The starting design is an 87-residue helical minibinder directed at an EthD domain-containing protein from Xylariales.

Target sequence: MSSKQVIVNILYPKEAASNFDMEYYIKTHMPLVQKIWGPLGLKSWTVGTVNPESGFHVQAFLVWDSLDAFEKAPADEIFGDIKNFTNATPVRWVGQLYGHSAISS

Starting design: SEAEIAEEAIRLALRENKRVFEKLGVSSEIAENYFFNAYLVFQVRLQEEGGEELSEEEFRRRLLEFLRERAREFIAEKRRKKREEEQ

Computed backbone of the complex, before any changes:
Amino acid sequence: MSSKQVIVNILYPKEAASNFDMEYYIKTHMPLVQKIWGPLGLKSWTVGTVNPESGFHVQAFLVWDSLDAFEKAPADEIFGDIKNFTNATPVRWVGQLYGHSAISS
Amino acid sequence: SEAEIAEEAIRLALRENKRVFEKLGVSSEIAENYFFNAYLVFQVRLQEEGGEELSEEEFRRRLLEFLRERAREFIAEKRRKKREEEQ
């Protein structure tokens, strides 16, 4: 009985947009995330901007093998790196994955 | 409210483990993020149980038990890593 995959959405408040270092986030932070969590159940990450009416300016969309894998993954280094690209506290949403498709052109 | 109960539970878990976290080099920022993620997991697992309605007192009790169990597991893992680094 395997657990379902989960989606973790990380959202950065728009009020901190002027101080958000996107280059560091993409070139340093997310590669660190992939290095540490990829072997432990992280299956994909996607980063993009969001419409400002949402209250956020950046989102990360992570897929994990299971809720258990997400919970047990060591996060000290990753959480400790947040100060290097933003002064905001990210908002996190977690839920079960019910469907996914990747469509090639 | 559940949000107020969760904030109180997380603050209590942080206070209960403050000295141990300091000895293990776990910053308050790291510990806060850890407990908040645990709370998110707790909510998803409650949803998986079929949505049994809980009184505020039962919700508080179960959440505190969950956070305390997770704190023990986190501390055990940190102690194991610290011993490995010292060997």

The binder's second helix lies across helices and strands of the target, meeting its Leu67, Phe70, Phe79, Arg92 and Val94. The third helix adds salt bridges to the target's Glu71 and Asp76. All structures and binding effects described here are computed, not measured. Each candidate is built on, and compared with, the incumbent, the best design so far.

## Glutamine at 37

The binder's Asn37 only grazes the target's Phe70, Phe79 and Arg92. What does glutamine in its place do?

Predicted binding is about the same, and the starting design stays. The longer side chain reaches both phenylalanines, but to no evident advantage.

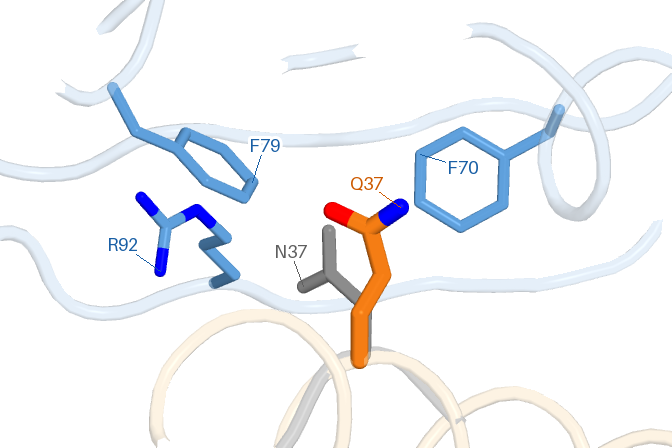
Glutamine in place of Asn37 near Phe70, Phe79 and Arg92, with old side chains gray, new ones orange and target residues blue. In every panel, a dashed line is a polar contact in that particular model; the discussion ignores those that don't recur across predictions.

## Methionine at 38

Ala38, on the second helix, makes no steady contact with the target. What happens with methionine there?

The candidate is predicted to bind more tightly and becomes the incumbent. Met38 rests against the target's Glu71. The added packing probably outweighs a new like-charge approach between that residue and the binder's Glu73.

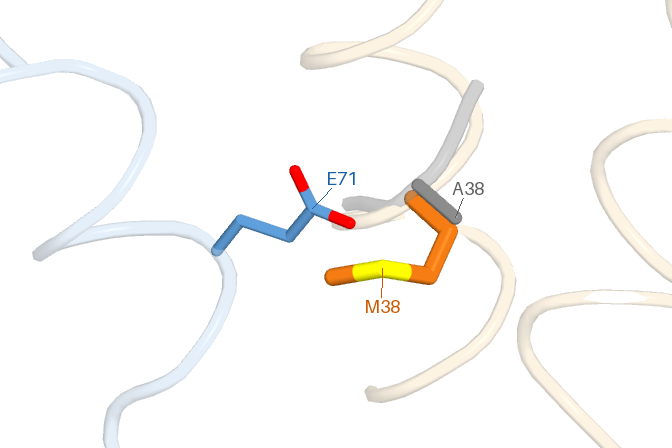
Methionine in place of Ala38, beside the target's Glu71.

## Leucine at 3

Ala3, on the first helix, also lacks a steady target contact. Does leucine in its place matter?

Predicted binding hardly moves, and the incumbent stands. The binder's Asn33 now leans on the target's Arg92, but Leu3 itself finds no partner.

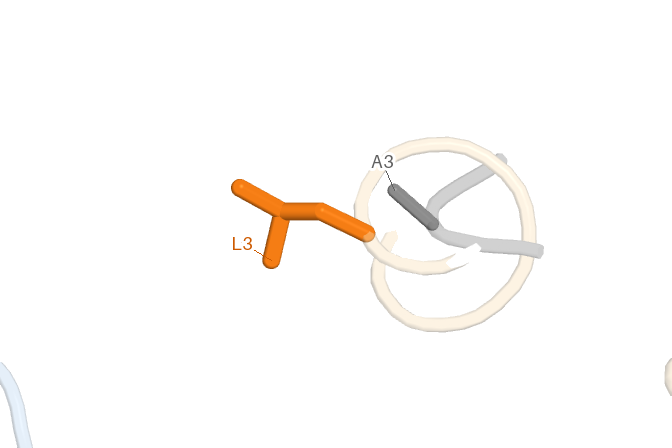
Leucine in place of Ala3, with no target residue near enough to draw.

## Leucine at 37

In the incumbent, Asn37 touches the target's Phe70 and hydrogen-bonds to its Arg92. How does leucine compare?

It is predicted to bind more weakly and is dropped. Leu37 meets the target's Phe79, and neither it nor the binder's Asn33 hydrogen-bonds to Arg92. Since glutamine was tolerated, this spot may prefer a polar amide to a branched hydrocarbon.

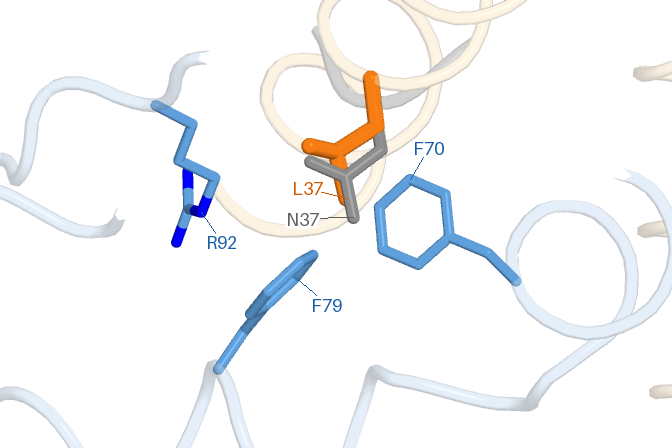
Leucine in place of Asn37, near the target's Phe70, Phe79 and Arg92.

## Histidine at 45

Arg45, on the second helix, lies against the target's Leu67 and forms salt bridges with its Asp68 and Glu71. What follows from histidine here?

The candidate is predicted to bind more weakly, so arginine stays. His45 merely brushes Leu67 and Glu71. A short, rigid ring may fit poorly, though the lost contacts alone do not establish the cause.

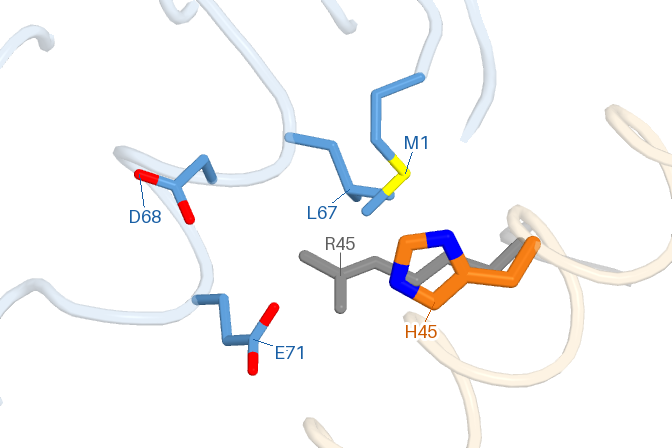
Histidine in place of Arg45, with the target's Met1, Leu67, Asp68 and Glu71.

## Alanine at 41

Val41, midway along the second helix, nestles against the target's Leu67, Phe70 and Glu71. What does alanine in its place do?

Weaker binding is predicted, and valine is kept. Ala41 has the same neighbors but probably fills the space less well. The binder's Glu73 also parts from Glu71, apparently without compensating.

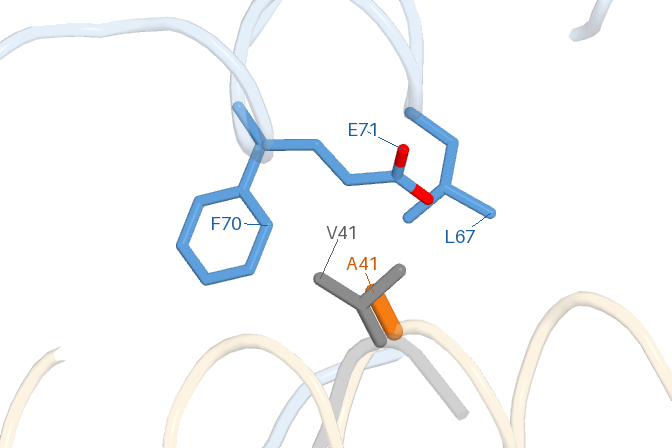
Alanine in place of Val41, against the target's Leu67, Phe70 and Glu71.

## Positions 33, 41, 44 and 70

This candidate has isoleucine in place of Asn33, tyrosine in place of Val41, phenylalanine in place of Val44 and glutamate in place of Arg70. On the target, Asn33 touches Phe79 and hydrogen-bonds to Arg92, the valines cover Leu67, Phe70, Glu71 and Val94, and Arg70 pairs with Glu71. How does the combination fare?

It is predicted to bind far more weakly and is discarded. No reliable bound arrangement emerges. Crowding by the rings, a lost hydrogen bond and charge repulsion are all plausible, but no single substitution can be blamed.

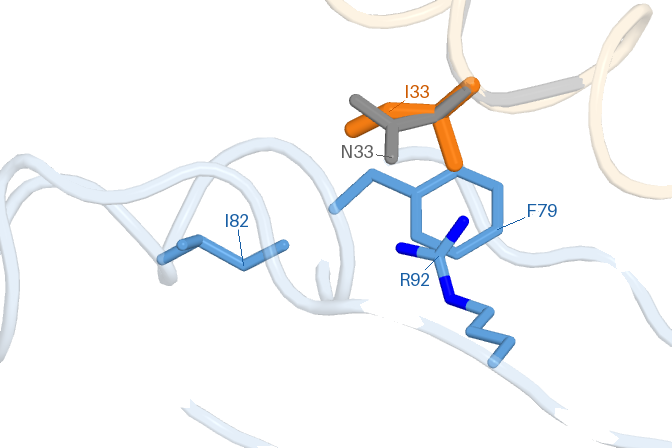
Isoleucine in place of Asn33, laid onto the earlier design's pose near the target's Phe79, Ile82 and Arg92.

## Positions 3, 37, 70 and 74

Leucine in place of Ala3 and glutamine in place of Asn37 return, with lysine in place of Arg70 and histidine in place of Phe74 on the third helix. Ala3 has no steady partner, Asn37 meets the target's Phe70 and Arg92, Arg70 pairs with its Glu71, and Phe74 skims its Asp76. What is the joint effect?

This candidate is predicted to bind more tightly, and all four substitutions carry forward. Gln37 packs against the target's Phe70 and Phe79, Lys70 keeps the salt bridge, His74 hydrogen-bonds to Asp76, and Leu3 still stands clear. The binder's Ile30 also gains the target's Phe79 and Gly80. Leu3 and Gln37 did little separately, so the third helix may contribute, but the credit cannot be divided.

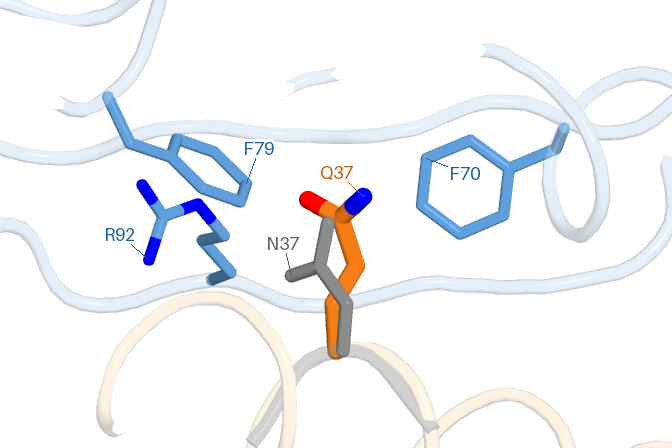
Glutamine in place of Asn37 in the combined candidate, with the target's Phe70, Phe79 and Arg92.

## Proline at 44

Val44, on the second helix, sits against the target's Leu67 and Val94. What happens with proline in its place?

The candidate is predicted to bind more weakly and is set aside. Pro44 keeps both neighbors, but proline lacks the backbone NH that a helix uses and may distort this one. Although the binder's Gln37 and Leu40 gain contacts, its Arg45 leaves Leu67, and its Glu48 and His74 lose hydrogen bonds to the target's Gln96 and Asp76.

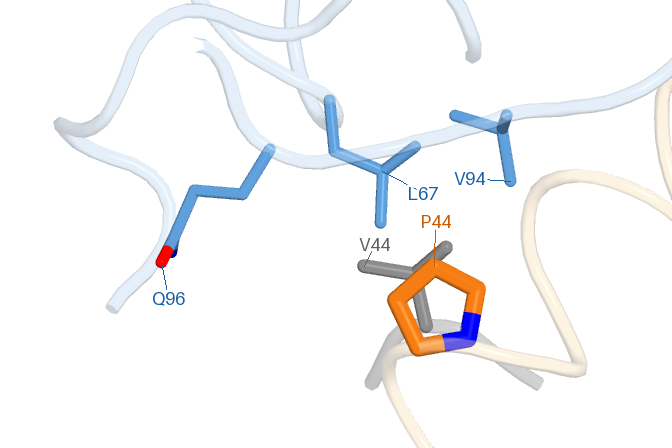
Proline in place of Val44, near the target's Leu67, Val94 and Gln96.

## Valine at 30

Ile30, early in the second helix, touches the target's Asp76, Phe79 and Gly80. How does valine compare?

The prediction is essentially unchanged, and isoleucine stays. Val30 gives up only Gly80, suggesting that this contact matters little.

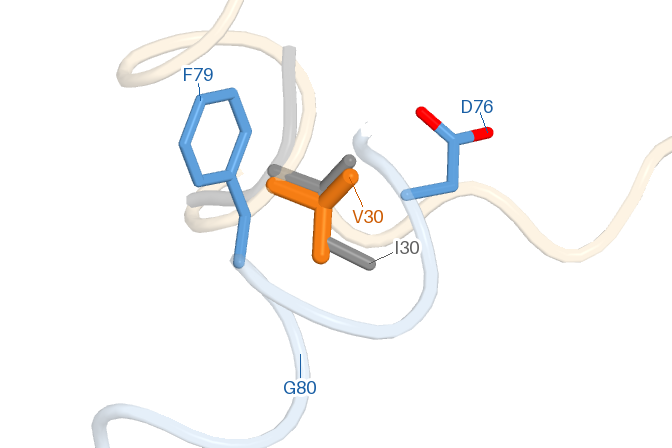
Valine in place of Ile30, by the target's Asp76, Phe79 and Gly80.

## Glycine at 40

Leu40, on the second helix, presses against Arg92 and Val94 in the target's strand. What does glycine in its place do?

The candidate is predicted to bind far more tightly and takes over as incumbent. Gly40 scarcely touches Val94, but the binder's Leu3 now reaches the target's Val91, its Glu29 hydrogen-bonds to the target's Lys83 backbone, and its Glu32 to the target's Thr89. Hydrogen bonds from the binder's Glu48 and His74 disappear. Leucine may have propped the helix away from the strand, so that removing it allows a closer fit.

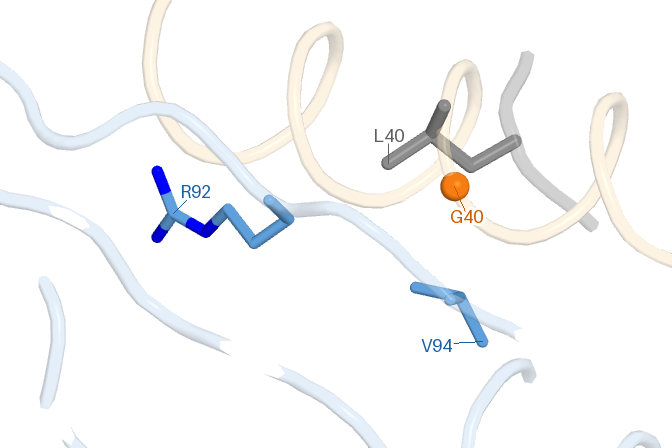
Glycine in place of Leu40, facing the target's Arg92 and Val94.

## Glutamine at 32

The binder's Glu32 touches and hydrogen-bonds to Thr89 in a target loop. Does glutamine in its place make a difference?

Predicted binding holds level, leaving the incumbent in place. Gln32 makes the same contacts, so the charge seems unnecessary.

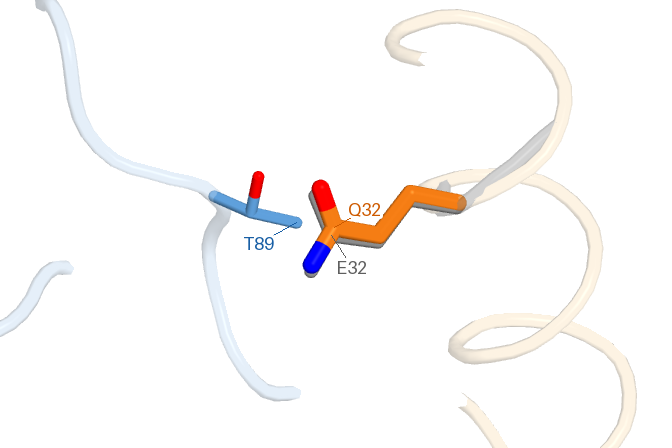
Glutamine in place of Glu32, next to the target's Thr89.

## Lysine at 45

Arg45 now rests on the target's Leu67 and pairs with its Glu71. What about lysine?

No real change in binding is predicted, and arginine remains. Lys45 only grazes both residues, suggesting that these contacts are dispensable in this incumbent.

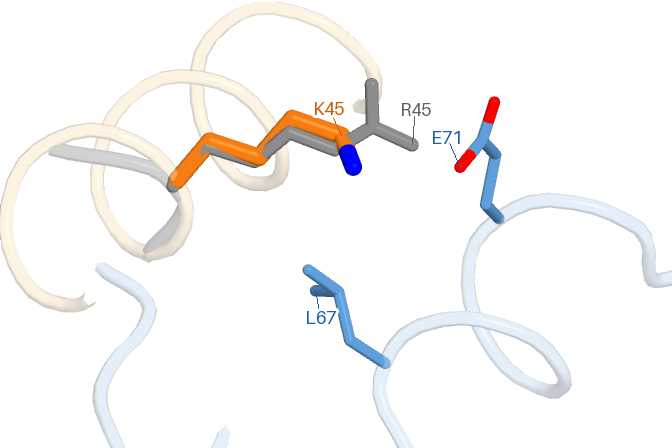
Lysine in place of Arg45, near the target's Leu67 and Glu71.

## Phenylalanine at 39

Tyr39, on the second helix, lies against the target's Trp93. What follows from phenylalanine in its place?

The two are predicted to bind about equally, so tyrosine stays. Phe39 still meets Trp93, and the ring probably matters more than the hydroxyl. The binder's Gln47 loses a hydrogen bond to the target's Val94 backbone without evident cost.

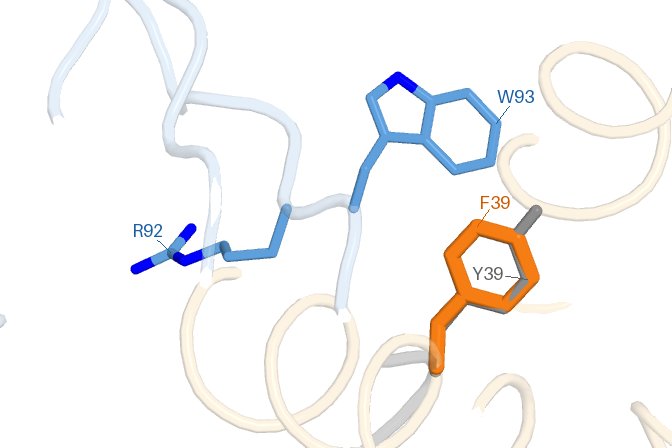
Phenylalanine in place of Tyr39, with the target's Arg92 and Trp93.

## Arginine at 29

The binder's Glu29 hydrogen-bonds to the backbone of the target's Lys83. How does arginine fare there?

Predicted binding stays much the same, as does the incumbent. Arg29 bonds to the target's Ala88 backbone instead, apparently an even trade.

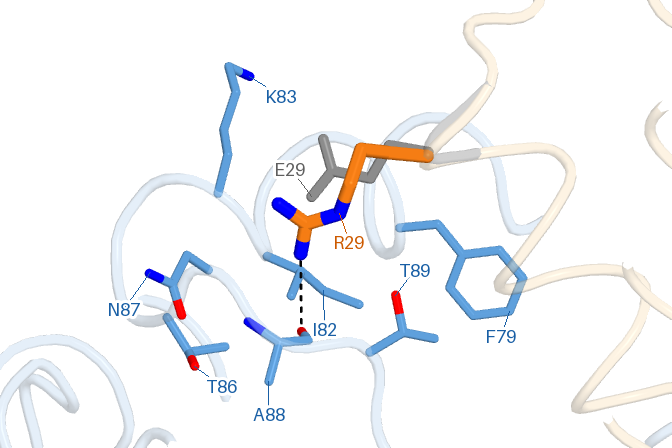
Arginine in place of Glu29, near the target's Phe79, Ile82, Lys83, Ala88 and Thr89.

## Glutamate at 45

What happens with glutamate in place of Arg45, which touches the target's Leu67 and forms a salt bridge with its Glu71?

Binding is predicted to be about the same, and the substitution is not kept. Glu45 sits near the like-charged Glu71, and the binder's Gln47 loses a hydrogen bond to the target's Gln96 backbone. The contacts do not explain this tolerance, but it argues against lost charge as the whole reason for histidine's result in an earlier incumbent.

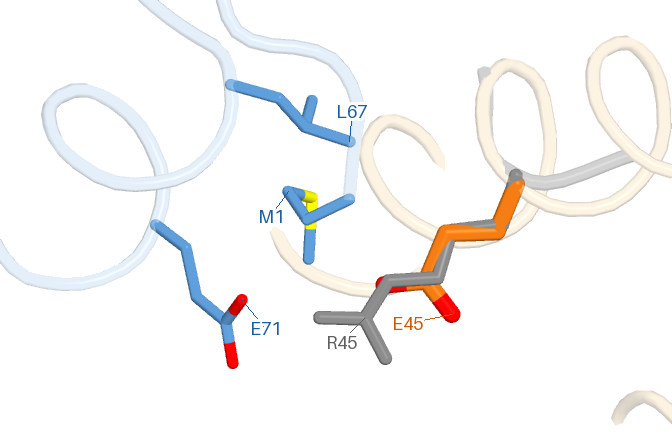
Glutamate in place of Arg45, with the target's Met1, Leu67 and Glu71.

## What the target wants

The best design carries Leu3, Gln37, Met38, Gly40, Lys70 and His74, and is predicted to bind far more tightly than the start.

Final design: SELEIAEEAIRLALRENKRVFEKLGVSSEIAENYFFQMYGVFQVRLQEEGGEELSEEEFRRRLLEFLREKAREHIAEKRRKKREEEQ

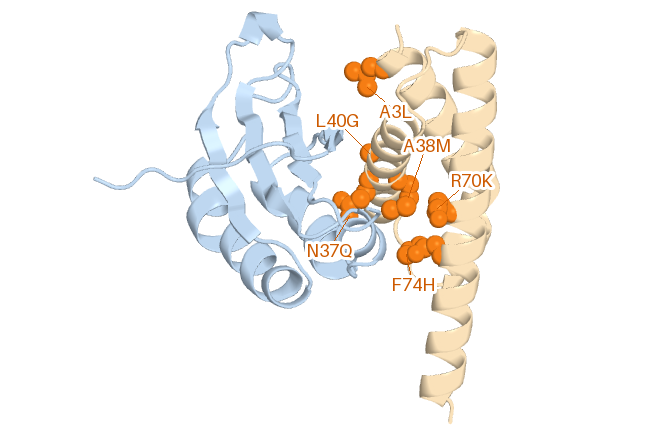
The final complex, with the target pale blue, the binder pale orange and side chains that differ from the start as orange spheres.

The predictions favor a binder whose second helix lies close to the target's strand, with glycine rather than leucine at 40. Valines at 41 and 44 cover the target's Leu67, Phe70 and Val94, methionine at 38 meets its Glu71, and an aromatic ring at 39 meets its Trp93. An amide suits 37, and isoleucine or valine suits 30, beside the target's Phe79.

In the modelled interface, the binder's Phe36 packs along the strand, while its Asn33, Gln43 and Gln47 supply hydrogen bonds and its Lys70 and Lys78 pair with the target's Glu71 and Asp76. None of these was tested alone. Charge appears flexible at 29, 32 and 45.

The predictions disfavor leucine at 37, alanine at 41, proline at 44 and, in the setting tested, histidine at 45. They also warn against combining large rings at 41 and 44 with isoleucine at 33 and glutamate at 70.